Antibody Fv recognition of a PIN family toxin

The target is a putative bacterial toxin-antitoxin system toxin component of the PIN family.

Target sequence: MKVVIDTNVIISAALGSQTCSEVILIAIKNAQIIEPNIVSVELSRFCEKLERKQQSDDKIKKIKNFFAVFLSFCVLKNPKKILNLSTDKPDNLFLSLSLEENAVYVTGDKNALAFAKENKIKATSPVDFMKKNN

Starting Fv, with each chain numbered sequentially: VH: EVQLVESGGGLVQPGGSLRLSCAASGFDFESPVSHWVRQAPGKGLEWVGWIVELFKLTDYADSVKGRFTISADTSKNTAYLQMNSLRAEDTAVYYCARQYWQLRYWGQGTLVTVSS VL: DIQMTQSPSSLSASVGDRVTITCRASQDIVNQLAWYQQKPGKAPKLLIYSADKRPSGVPSRFSGSGSGTDFTLTISSLQPEDFATYYCQQRQNKRGTFGQGTKVEIK

All structures here are computed models, and the binding outcomes are predictions drawn from them rather than measurements.

Step 1. The swaps under evaluation are heavy L57K and heavy D59Y, and the result is predicted to be a far looser binder than the parent sequence, the best design so far. In the parent's CDR-H2, heavy L57 rests against target L25 and I28, while heavy D59 only grazes target K29. The variant cannot be placed reliably on the target. A lysine plausibly suits this hydrophobic patch poorly, especially near target K29, but its effect cannot be separated from the tyrosine's.

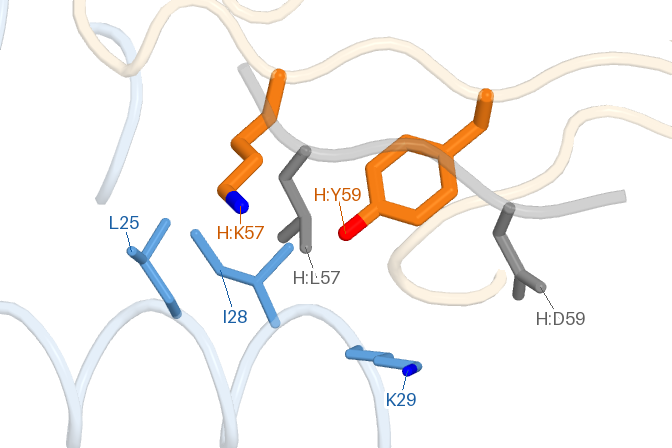
Heavy L57K and D59Y beside target L25, I28 and K29, with old side chains gray, new ones orange and target residues blue. Only one of the repeated predictions is pictured each time, with dashes for its possible hydrogen bonds; the discussion ignores those that don't recur across predictions.

Step 2. In the variant with heavy L57H and heavy D59N, predicted recognition of the target is far poorer. Again no dependable binding arrangement emerges. Both pairs tried here replace the leucine touching target L25 and I28 with something more polar and remove a negative charge near target K29. Either change could account for the loss, and the starting design remains the parent sequence.

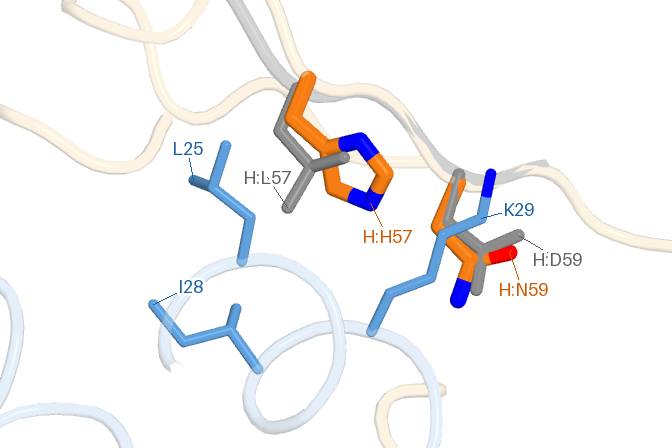
Heavy L57H and D59N, overlaid on the parent's pose, with target L25, I28 and K29.

Step 3. The modeled interaction between the target and the light G96Y variant benefits, and the swap is carried forward. Neither glycine nor tyrosine at this CDR-L3 position touches the target consistently. Elsewhere, light R91 gains a hydrogen bond to the backbone of target S72, and light Q92 loses its packing against target Q32. The effect appears indirect, with the larger side chain perhaps steadying the loop.

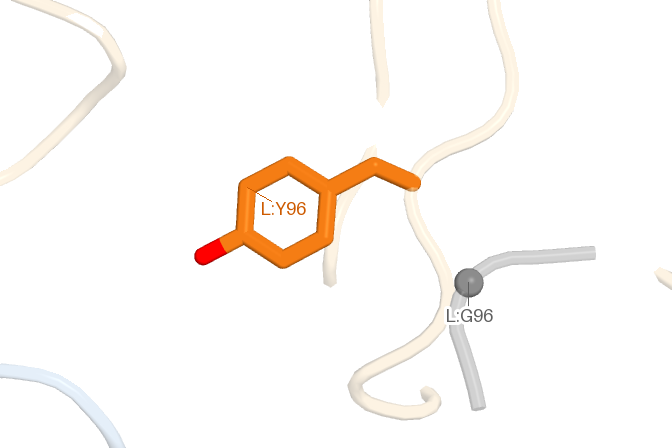
Light G96Y, with no target residue near enough to be drawn.

Step 4. Here is the takeaway for heavy P32F with heavy F55T: predicted binding deteriorates sharply, and the parent sequence stays. Heavy P32 in CDR-H1 lies against target A68 and V69, and heavy F55 in CDR-H2 spans target L25, I28, F66 and V69. The variant has no trustworthy placement. Threonine is probably too small and polar to cover that helical patch, although the bulky new phenylalanine may also interfere.

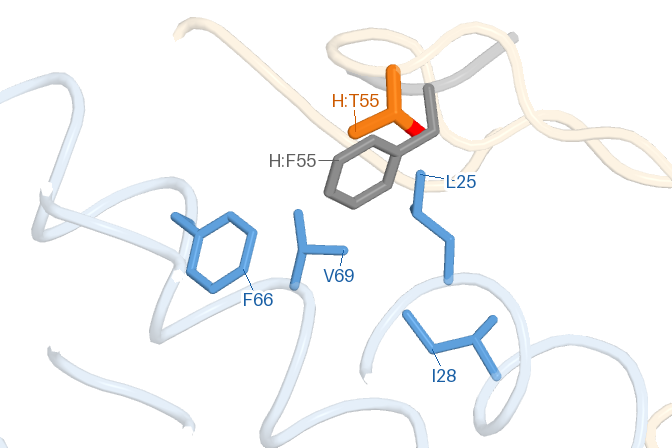
Heavy F55T with target L25, I28, F66 and V69.

Step 5. Binding after heavy W101L and light N93T is predicted to be stronger, and both swaps are kept. In CDR-H3, heavy W101 touches target L71 and L76. The leucine gives up target L76, retains L71 and forms a backbone hydrogen bond to S72, while neighboring heavy Y100 settles against target A68. A smaller side chain may let the loop sit closer to the helix. Light position 93 has no consistent contact before or after, but an indirect contribution remains possible.

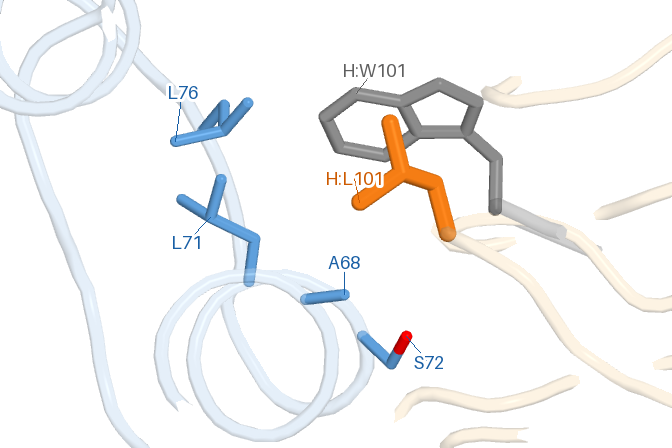
Heavy W101L with target A68, L71, S72 and L76.

Step 6. It is heavy L54I that is being evaluated, and the result is a looser predicted binder than the parent sequence, which is retained. Both side chains reach from CDR-H2 to target F66 and V69. Nearby, heavy T58 gains a backbone hydrogen bond to target K29 as heavy L57 loses its packing there. This exchange does not clearly explain the decline, though isoleucine's branch next to the backbone may fit the loop less well.

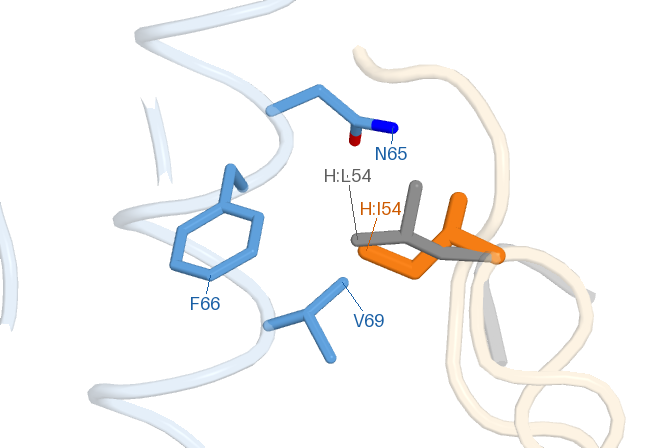
Heavy L54I with target N65, F66 and V69.

Step 7. In the variant with heavy P32H and light Q92A, predicted recognition is better, and this becomes the parent sequence. Heavy position 32 stays marginal, brushing target N65 as proline and V69 as histidine. Light position 92 trades a hydrogen bond to target Q32 for packing against it. Meanwhile heavy D28 gains a salt bridge with target K61 and a hydrogen bond to N65, which heavy L54 now also touches. These gains seem to outweigh the loss of hydrogen bonds from light K94 to the backbone of target A27 and I28, but neither swap can take the credit alone.

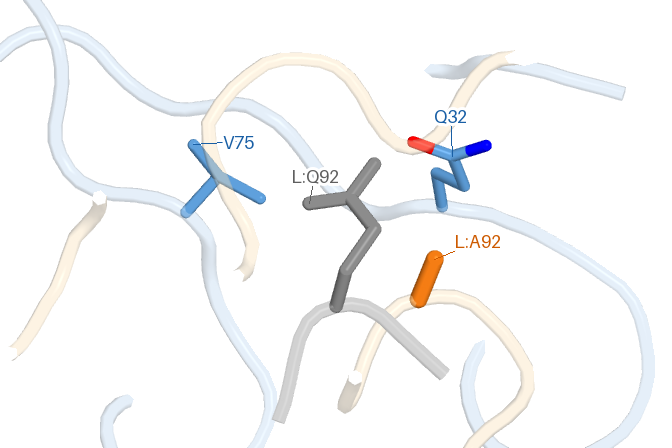
Light Q92A with target Q32 and V75.

Step 8. The modeled interaction between the target and the variant with heavy S31G and heavy V33P suffers, so neither is kept. Glycine, like serine, only skims target N65, A68 and V69, and proline preserves valine's contact with target F73. Although heavy Q99 gains a hydrogen bond to target S72, heavy W50, Y100 and L101 lose their packing against target F73, A68 and L71, respectively. Both swaps alter backbone flexibility, so a reshaped CDR-H1 may be unsettling its neighbors.

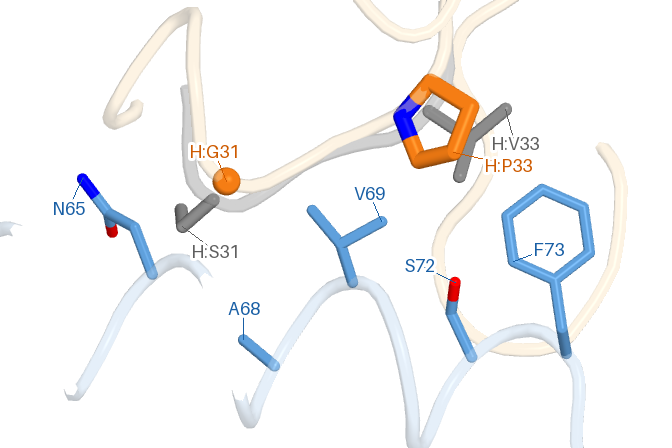
Heavy S31G and V33P with target N65, A68, V69, S72 and F73.

Step 9. The takeaway for heavy S31I with heavy V52M is that predicted binding deteriorates greatly, and the pair is dropped. Isoleucine presses against target N65 and A68, which serine only skims, and methionine adds target I28 to valine's contacts with V69 and F73. However, heavy D28 loses its hydrogen bond to target N65, and heavy L54 leaves target F66. The added bulk may wedge apart surfaces that already fit.

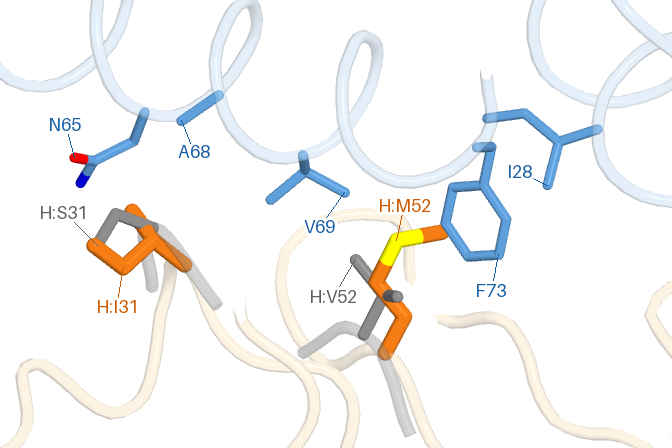
Heavy S31I and V52M with target I28, N65, A68, V69 and F73.

Step 10. Binding after heavy S31T and light V30Y is expected to be weaker, and the parent sequence stands. Both original residues touch the target only lightly. The threonine now lies against target N65, while the tyrosine in CDR-L1 hydrogen bonds to target K2 and E101 and contacts I34, V75 and E101. Yet heavy D28 and Q99 lose their hydrogen bonds to target N65 and the S72 backbone, and heavy V52 parts from target V69. Gains at the rim apparently come at the expense of the heavy chain's fit.

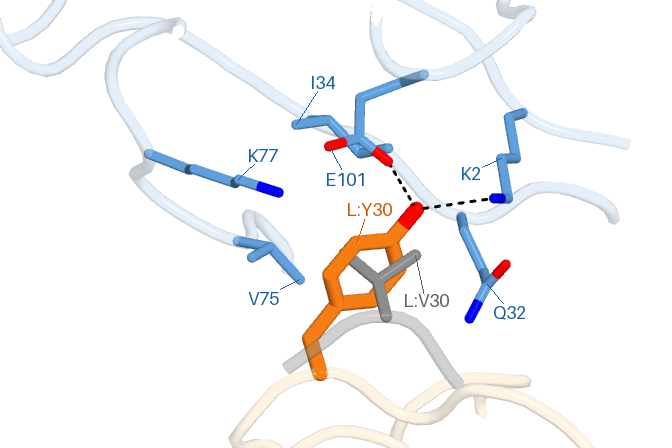
Light V30Y with target K2, Q32, I34, V75, K77 and E101.

Step 11. Light V30T and light Q32W are evaluated together, and the result is predicted to bind about as tightly as the parent sequence, which stays. Threonine remains as peripheral as valine. Tryptophan keeps glutamine's contact with target V75 and extends to target Q32 and I33, while light R91 gains a hydrogen bond to the backbone of target C74. The contacts do not explain why these additions bring no clear benefit.

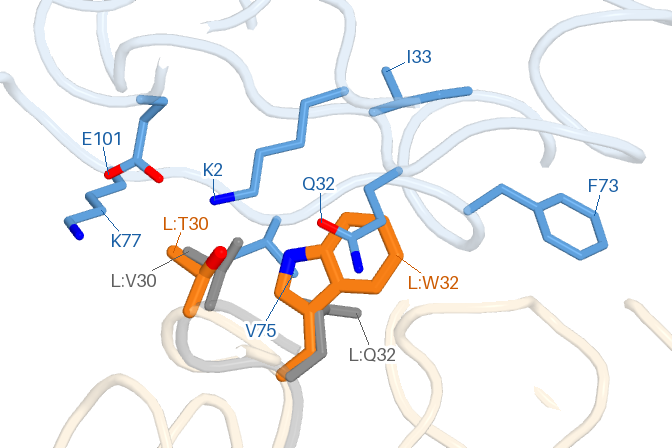
Light V30T and Q32W with target K2, Q32, I33, V75, K77 and E101.

Step 12. In the variant with heavy L54V and light D28N, predicted recognition is poorer, and both swaps are discarded. Valine retains leucine's contacts with target N65 and F66, and heavy F55 additionally reaches target I24 and F70. Light D28 has a salt bridge with target K2 and a backbone hydrogen bond to target Q32, whereas asparagine merely brushes the latter. The lost charge is one possible cause. The valine is another, since it branches next to the backbone like the isoleucine of step 6.

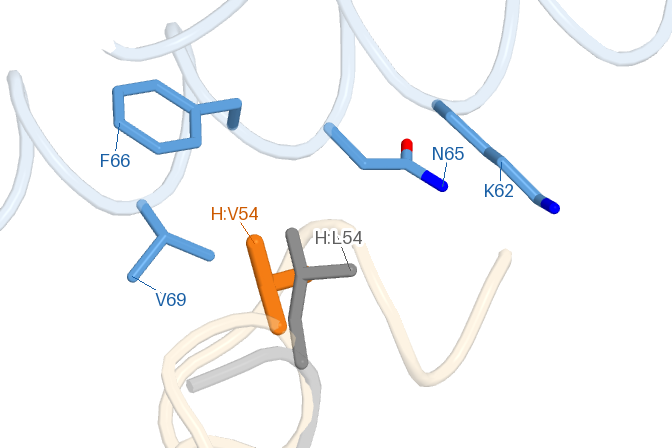
Heavy L54V with target K62, N65, F66 and V69.

Step 13. The modeled interaction between the target and the light D28T variant is essentially unaffected, and the parent sequence is retained. Threonine gives up aspartate's links to target K2 and Q32. Packing also lapses between heavy L54 and target F66, and between light A92 and target Q32. The salt bridge thus seems dispensable, perhaps because water competes for its charges, which points to heavy L54V as the likelier cause in step 12.

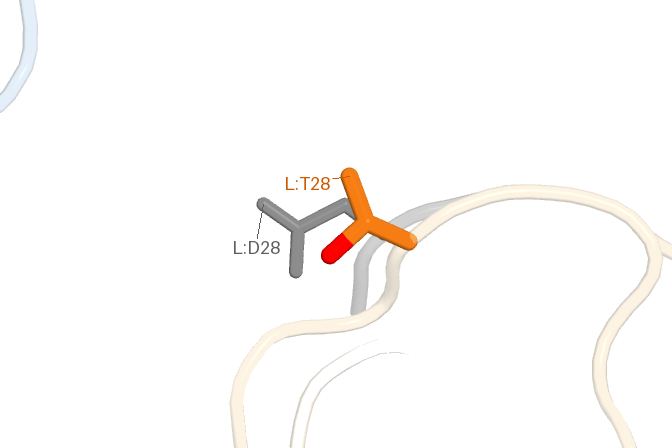
Light D28T, with the parent overlaid on the variant's pose and no target residue near enough to be drawn.

Step 14. Here is the takeaway for heavy S31T with light R91F: predicted binding deteriorates severely, and neither swap is adopted. Neither new residue holds a consistent contact, and phenylalanine cannot reproduce arginine's hydrogen bond to the backbone of target S72. Heavy D28 also disengages from target K61 and N65, and heavy V52 from target V69. The milder decline with heavy S31T in step 10 suggests that the arginine matters, though neither variant isolates it.

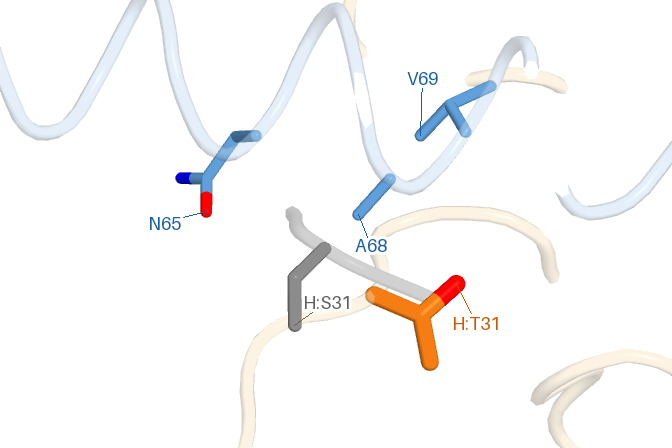
Heavy S31T with target N65, A68 and V69.

Step 15. Binding after light Q32G and light K94S is predicted to be far stronger, and both are kept. Glycine surrenders most of glutamine's contact with target V75. Serine maintains lysine's packing against target F73, adds packing against I28, and hydrogen bonds to the target backbone at I28 instead of A31. Light N31 and R91 gain hydrogen bonds to the backbone of target L76 and C74, respectively. Smaller side chains plausibly let the light chain approach more closely, and shedding a positive charge may suit this lysine-rich surface, but the share of each swap is unknown.

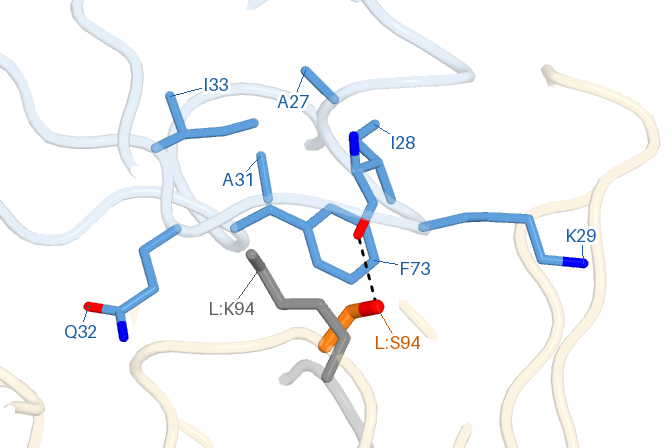
Light K94S with target A27, I28, K29, A31 and F73.

The design from step 15 is the best overall and is predicted to bind far better than the starting Fv. It carries heavy P32H and W101L together with light Q32G, Q92A, N93T, K94S and G96Y.

Final sequence: VH: EVQLVESGGGLVQPGGSLRLSCAASGFDFESHVSHWVRQAPGKGLEWVGWIVELFKLTDYADSVKGRFTISADTSKNTAYLQMNSLRAEDTAVYYCARQYLQLRYWGQGTLVTVSS VL: DIQMTQSPSSLSASVGDRVTITCRASQDIVNGLAWYQQKPGKAPKLLIYSADKRPSGVPSRFSGSGSGTDFTLTISSLQPEDFATYYCQQRATSRYTFGQGTKVEIK

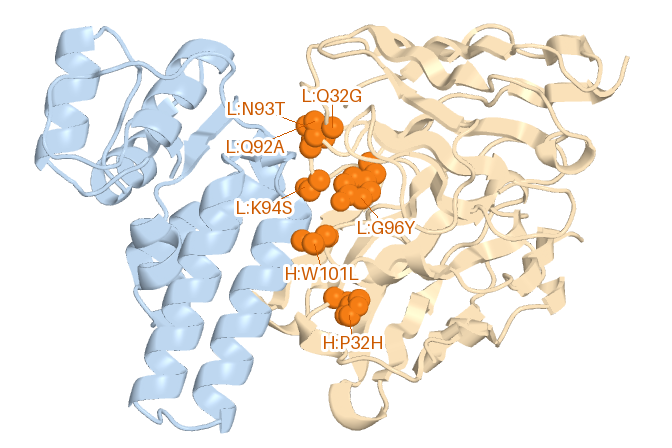
The whole final complex, with the target pale blue, the binder pale orange and side chains that differ from the start as orange spheres.

The predictions favor a hydrophobic center that covers target L25, I28, F66, V69 and F73, built from aromatic heavy W50 and F55 and aliphatic heavy V33, V52 and L54. Beside it, heavy L57, T58 and D59 meet target K29, and heavy Y100 and L101 lie against target A68 and L71. The favored polar contacts include an acidic heavy D28 facing target K61 and N65, and hydrogen bonds to the target backbone from heavy Q99 and light N31, R91 and S94. The light chain fares best with small residues at positions 32, 92 and 94 and a tyrosine behind the interface at 96, while its charge at 28 appears optional.

The predictions disfavor branching next to the backbone at heavy position 54. On the less certain evidence of paired swaps, they also disfavor polar replacements for heavy F55 or L57, extra bulk at heavy 52, proline at heavy 33, and replacing heavy S31 or light R91. Overall, they favor a close fit with hydrogen bonds to the target backbone over larger side chains that add contacts while displacing existing ones.